Interviewer: The target is the bacterial toxin HicA: MKQYKPKDIIAFLKRMGWIEDHITGSHVIMYQSTSKKRTTVPLHKKDIPVGTLMAILKQTGLTKEDLEK

The starting nanobody, numbered sequentially along its chain, is: QVQLVESGGGLVQAGGSLRLSCAASGSDISQYAVGWYRQAPGKQRELVAAINFLGKPAFADSVKGRFTLSRDNAKNTVYLQMNSLKPEDTAVYYCNVYSDDNYWGQGTQVTVSS

Computed backbone of the complex, before any changes:
């Protein structure tokens, strides 16, 4: 599994139509107003854990293939 | 530095159609999502539609089924087709590029008369 940094995932979500809603301590809350859905990207680790990445993809309805484009 | 110009607004009777364009210059926007927003007098700006970098659109419930959205990366432009327009669609329409610099256009007025 390729490793991704928080900034990589935030940039990916922006490209897919998500915006930064706000920051709470060590997390960025990303929002998509058309679906009214949110997801959380942790900032406190150098690399996003695989389980966390898979949760973000599930919550946003995005795929690993989208991420690799 | 990106400059965004919205165009295609105007006055139209209810039930009519308009096609808005968001043309970018200065940088290629093909790798970014682009959102269309609108703001009516006395109201908050609201998202109408957004298109991701892969060309997949999403719409607010209030316009779903009436508006369509596409992008032409060769022309560095995003298009919002507005059909079956209603007086409540009257607003200034803005486009926004979802980049780190958060670029906005100046807006184009859409007025729908009954």
């Amino acid at each position: 599994m390729k490793q991704y940094k928080p900034k990589d995932i935030i940039a990916f979500l922006k490209r897919m139509g998500w915006i930064e809603d706000h920051i709470t301590g060590s997390h960025v809350i990303m929002y998509q107003s058309t679906s009214k859905k949110r997801t959380t990207v942790p900032l406190h680790k150098k690399d996003i854990p695989v389980g966390t990445l898979m949760a973000i993809l599930k919550q946003t309805g995005l795929t690993k293939e989208d991420l690799e484009k | 530095q990106v400059q965004l110009v919205e165009s295609g607004g105007g006055l139209v009777q209810a039930g009519g159609s308009l096609r808005l364009s968001c043309a970018a210059s200065g940088s290629d926007i093909s790798q970014y999502a682009v959102g269309w927003y609108r703001q009516a007098p006395g109201k908050q700006r609201e998202l109408v539609a957004a298109i991701n970098f892969l060309g997949k659109p999403a719409f607010a419930d209030s316009v779903k089924g009436r508006f369509t959205l596409s992008r032409d990366n060769a022309k560095n432009t995003v298009y919002l087709q507005m059909n079956s327009l209603k007086p409540e669609d009257t607003a200034v329409y803005y486009c926004n590029v979802y980049s780190d610099d958060n670029y906005w256009g100046q807006g184009t007025q859409v007025t729908v008369s009954s």

Designer: All structures and binding outcomes here are computational estimates, and none has been measured.

Interviewer: What's F59V likely to do to binding?

Designer: Likely diminish it. F59, in the binder's CDR2, only grazes the target's T34, and valine does the same, so the contacts don't explain the loss. We keep the starting design.

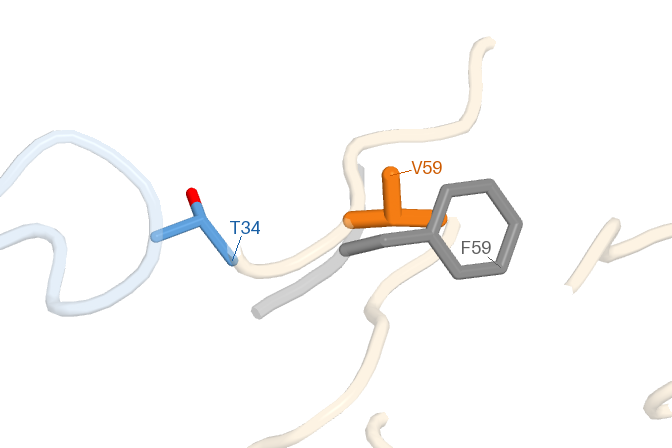
F59V beside the target's T34, with the old side chain gray, the new one orange and target residues blue. Dashes in these pictures mark polar contacts in a single prediction; the discussion ignores those that don't recur across predictions.

Interviewer: Is the D100L variant an improvement or a regression over the running best?

Designer: A large predicted regression. D100 in CDR3 forms a salt bridge with the target's K14, whereas the leucine mutant has no reliable docked position. A greasy side chain may be a poor neighbor for that charged lysine.

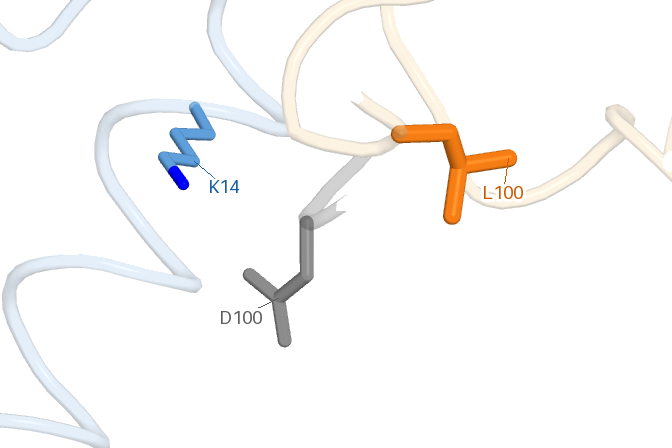
D100L overlaid on the earlier pose, with the target's K14.

Interviewer: Does L54R compromise binding relative to the running best?

Designer: Yes, badly, in the prediction. L54 in CDR2 rests against the target's M16 and K69, and with arginine the model can't settle on a complex. Plausibly, a positive charge suits neither the nonpolar methionine nor the like-charged lysine.

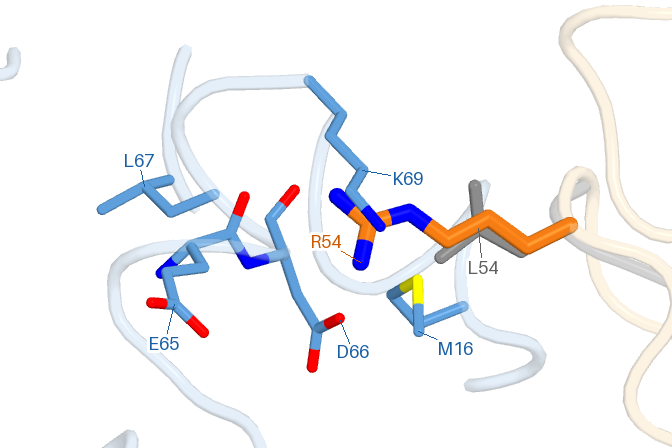
L54R overlaid on the earlier pose, with the target's M16, E65, D66, L67 and K69.

Interviewer: Choose one label for A33E: beneficial, detrimental, or neutral.

Designer: Detrimental, with a large predicted loss. A33 in CDR1 sits against the target's R15. Glutamate could in principle pair with an arginine, but no convincing arrangement emerges, perhaps because there is room only for a small side chain.

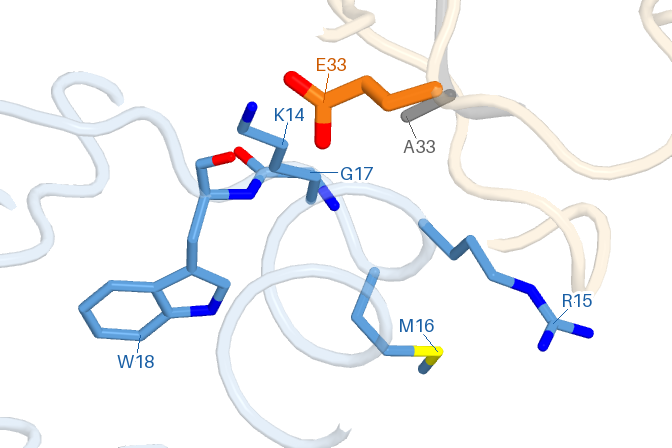
A33E overlaid on the earlier pose, with the target's K14, R15, M16, G17 and W18.

Interviewer: What's Y98L likely to do?

Designer: Likely weaken binding sharply. Y98 in CDR3 lies over the target's G17 and I19, and with leucine the docking becomes uncertain. Glycine leaves the backbone exposed, and a flat ring probably covers it better than a short, branched chain.

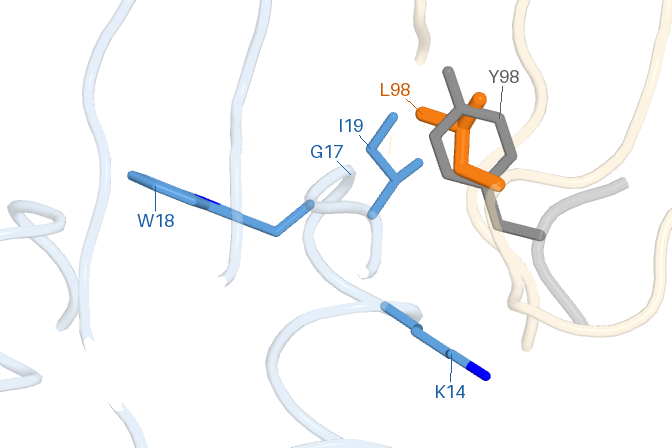
Y98L overlaid on the earlier pose, with the target's K14, G17, W18 and I19.

Interviewer: Is L54K an improvement or a regression?

Designer: A steep regression in predicted binding. Leucine's packing against the target's M16 and K69 gives way to no dependable binding mode. Lysine and arginine fare alike, which suggests this spot dislikes long, positive side chains.

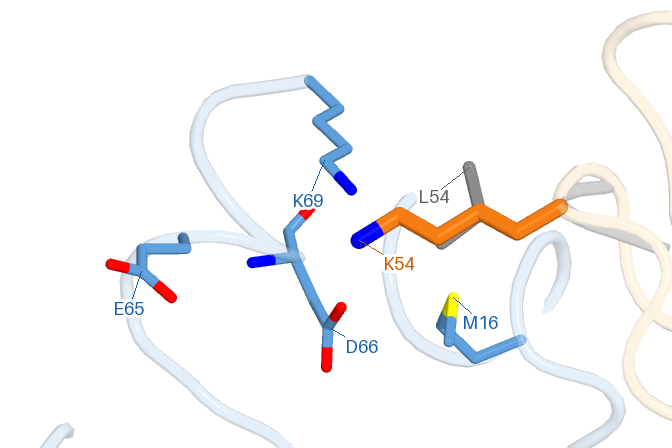
L54K overlaid on the earlier pose, with the target's M16, E65, D66 and K69.

Interviewer: Does D100Y compromise binding?

Designer: Yes, severely, according to the model. The salt bridge to the target's K14 goes, and the nanobody can't be placed with confidence. Both leucine and tyrosine remove the charge and add hydrophobic bulk, so these mutants can't tell us which change matters.

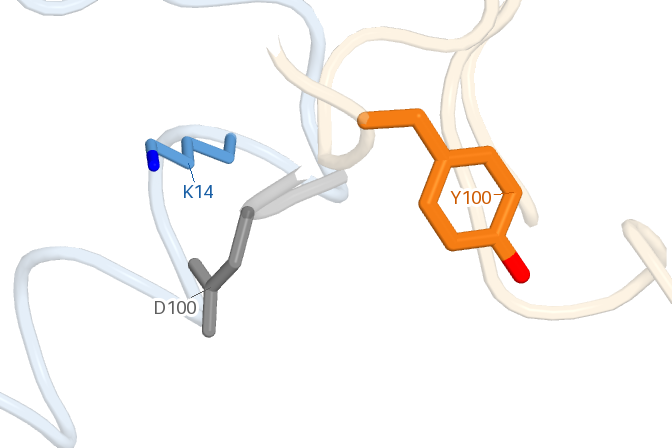
D100Y overlaid on the earlier pose, with the target's K14.

Interviewer: Which label fits A58L: beneficial, detrimental, or neutral?

Designer: Strongly detrimental, as computed. A58 in CDR2 nestles against T34 in a target loop, while the leucine mutant yields no trustworthy complex. I'd infer that the larger side chain crowds a close approach.

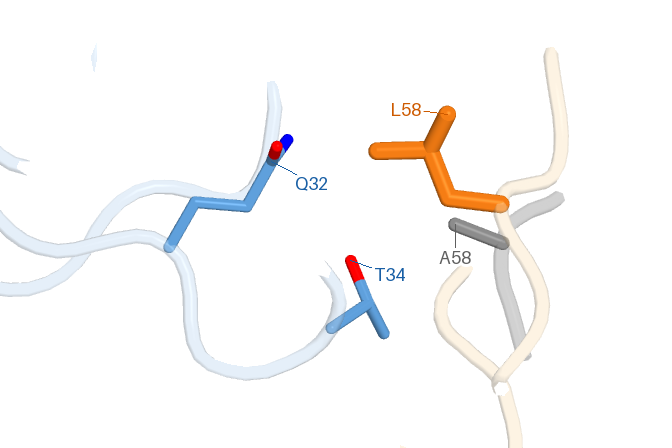
A58L with the target's Q32 and T34.

Interviewer: What's Y32I likely to do to binding?

Designer: Likely diminish it greatly. Y32 in CDR1 only brushes the target's R15, yet with isoleucine the binder's placement is unresolved. So light a contact hardly explains that, though the ring may help shape the binder's loop.

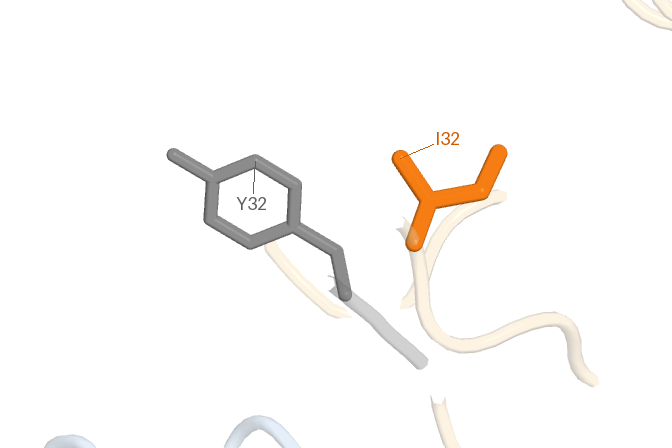
Y32I, with no target residue close enough to be drawn.

Interviewer: Is N52F an improvement or a regression?

Designer: A major predicted regression. N52 in CDR2 is tucked against the target's M16. Phenylalanine often pairs well with methionine, but here it produces no credible fit, possibly because the ring is too big. The starting design remains the running best.

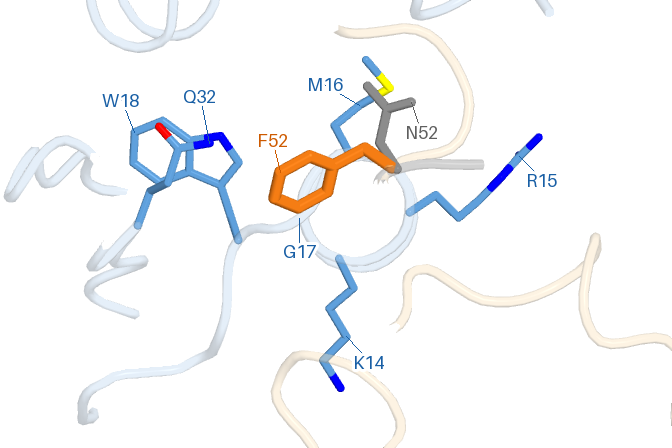
N52F overlaid on the earlier pose, with the target's K14, R15, M16, G17, W18 and Q32.

Interviewer: Does Y32W compromise binding relative to the running best?

Designer: No, it's a predicted improvement. Where tyrosine merely skims the target's R15, tryptophan lies against A11, K14 and R15 on the target's helix. Its broader ring can cover alanine and the hydrocarbon stems of lysine and arginine. Taken with the isoleucine result, that suggests aromatic surface matters here. The Y32W mutant becomes the running best.

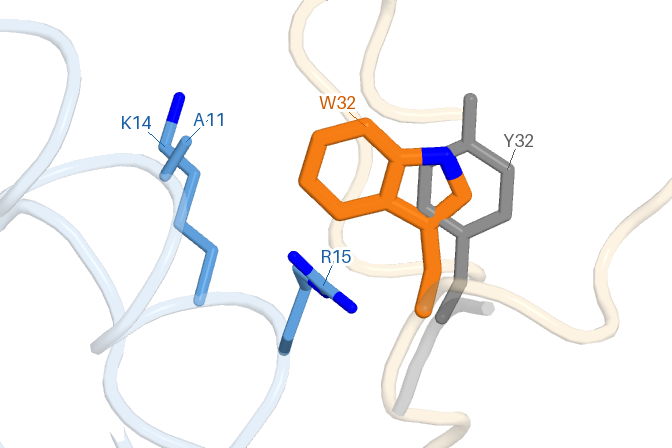
Y32W with the target's A11, K14 and R15.

Interviewer: Choose a label for F53L: beneficial, detrimental, or neutral.

Designer: Detrimental, and the predicted drop is large. In the running best, F53 in CDR2 presses against the target's R15, M16 and K69, and makes a backbone-to-backbone hydrogen bond with R15. Leucine leaves the docking in doubt, perhaps because it can't fill the space the ring does.

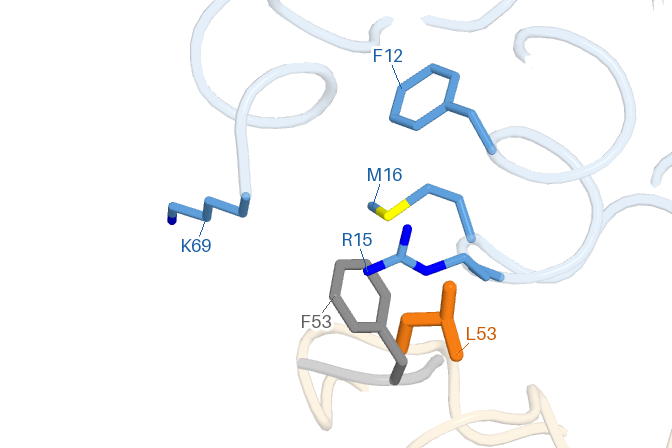
F53L overlaid on the earlier pose, with the target's F12, R15, M16 and K69.

Interviewer: What's D100N likely to do to binding?

Designer: Likely enhance it. The salt bridge to the target's K14 disappears, and asparagine has no lasting target contact. Elsewhere, though, the binder's A33 gains backbone-to-backbone hydrogen bonds with the target's K14 and R15, so the binder may be seating better against the helix.

The charge thus appears dispensable, at least with W32 present. Leucine and tyrosine, both tested alongside Y32, may have suffered from their bulk and hydrophobicity, whereas asparagine stays small and polar. The running best is now Y32W/D100N.

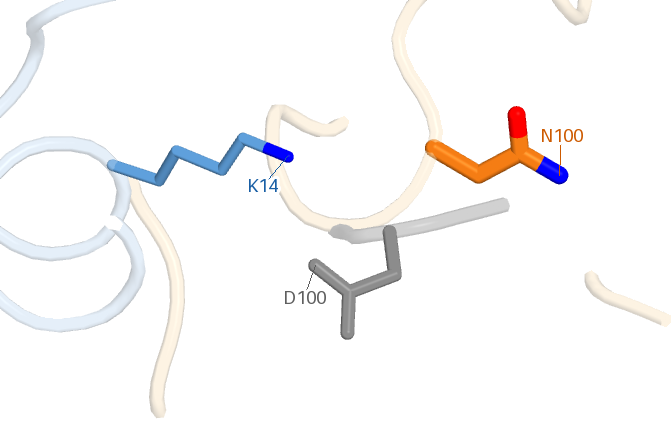
D100N with the target's K14.

Interviewer: Is D101K an improvement or a regression over the running best?

Designer: A large regression in the model. D101 in CDR3 has only glancing contact with the target's I19 and E20. Lysine might be expected to attract E20, but no well-defined complex results. Those faint contacts don't account for the loss.

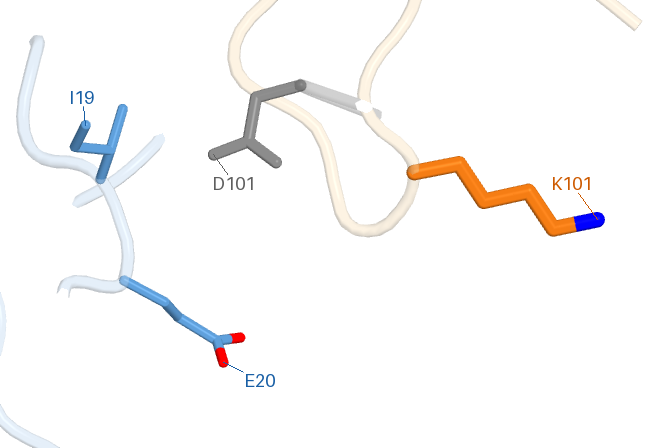
D101K overlaid on the earlier pose, with the target's I19 and E20.

Interviewer: Does F53M compromise binding?

Designer: Yes, it's predicted to do so heavily. Phenylalanine fits against the target's R15, M16 and K69, while methionine leaves the binder without a clear position. As with leucine, being hydrophobic seems insufficient without the ring's rigid, flat shape.

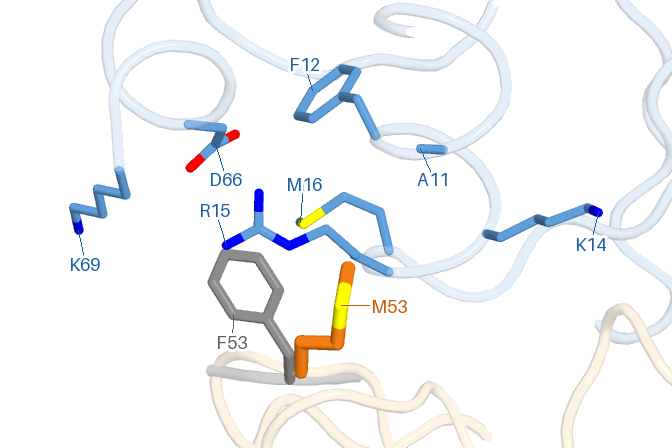
F53M overlaid on the earlier pose, with the target's A11, F12, K14, R15, M16, D66 and K69.

Interviewer: Is F53Y beneficial, detrimental, or neutral?

Designer: Very detrimental, by prediction. Tyrosine keeps the backbone hydrogen bond to the target's R15 and the packing against R15 and M16. However, both it and the binder's L54 lose contact with the target's K69. The added hydroxyl may disturb a snug fit on that side.

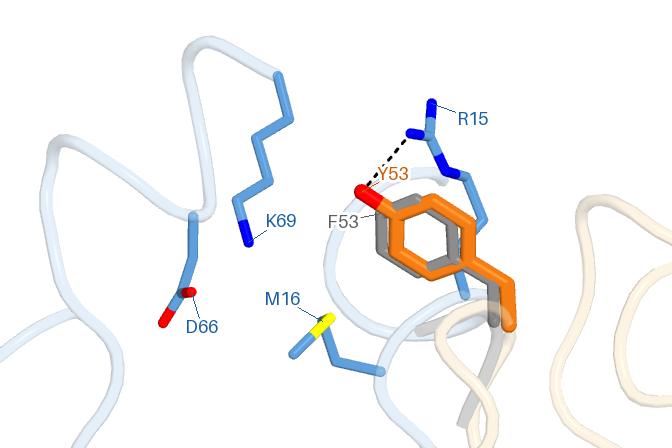
F53Y with the target's R15, M16, D66 and K69.

Interviewer: What's F53W likely to do to binding?

Designer: Likely reduce it drastically. Phenylalanine's contacts with the target's R15, M16 and K69 give way to an uncertain placement. The larger ring may not fit, and together the mutants here suggest a site closely matched to phenylalanine's size and shape.

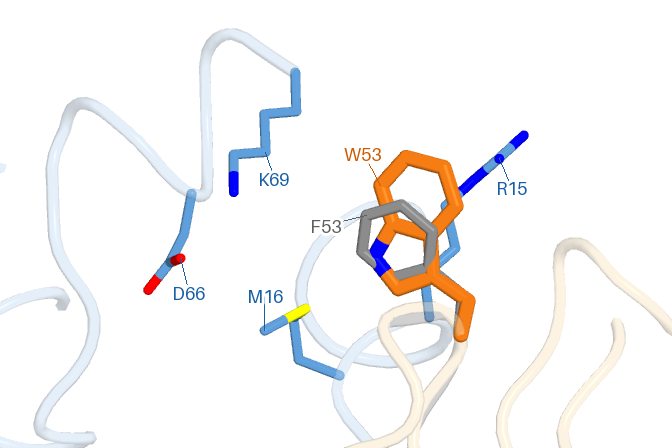
F53W overlaid on the earlier pose, with the target's R15, M16, D66 and K69.

Interviewer: Which design comes out best overall?

Designer: Y32W/D100N. Its predicted binding is far better than the starting design's, though confidence in the modelled interface is only moderate. Its sequence is: QVQLVESGGGLVQAGGSLRLSCAASGSDISQWAVGWYRQAPGKQRELVAAINFLGKPAFADSVKGRFTLSRDNAKNTVYLQMNSLKPEDTAVYYCNVYSNDNYWGQGTQVTVSS

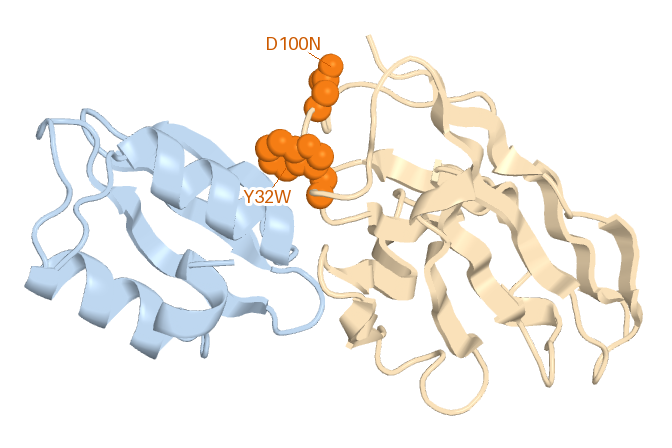
The whole final complex, with the target pale blue, the binder pale orange and the side chains at binder positions 32 and 100 as orange spheres.

Interviewer: What does this target want from a binder?

Designer: The predictions favor a close fit around the target's helix end, from K14 to M16. The binder's Q31, A33 and F53 hydrogen-bond there, largely through backbone atoms. Aromatic rings supply much of the packing: tryptophan at 32 against the target's A11, K14 and R15, phenylalanine specifically at 53 against R15, M16 and K69, and tyrosine at 98 across K14 and G17 to I19.

They also favor leucine at binder position 54, compact residues at 33, 52 and 58, and neutral, polar asparagine at 100. The framework's L47, never varied, rests against the target's S33.

The changes they disfavor are positive charge at binder positions 54 and 101, hydrophobic bulk at 100, larger side chains at the compact positions, and aliphatic replacements for the rings, even the peripheral F59.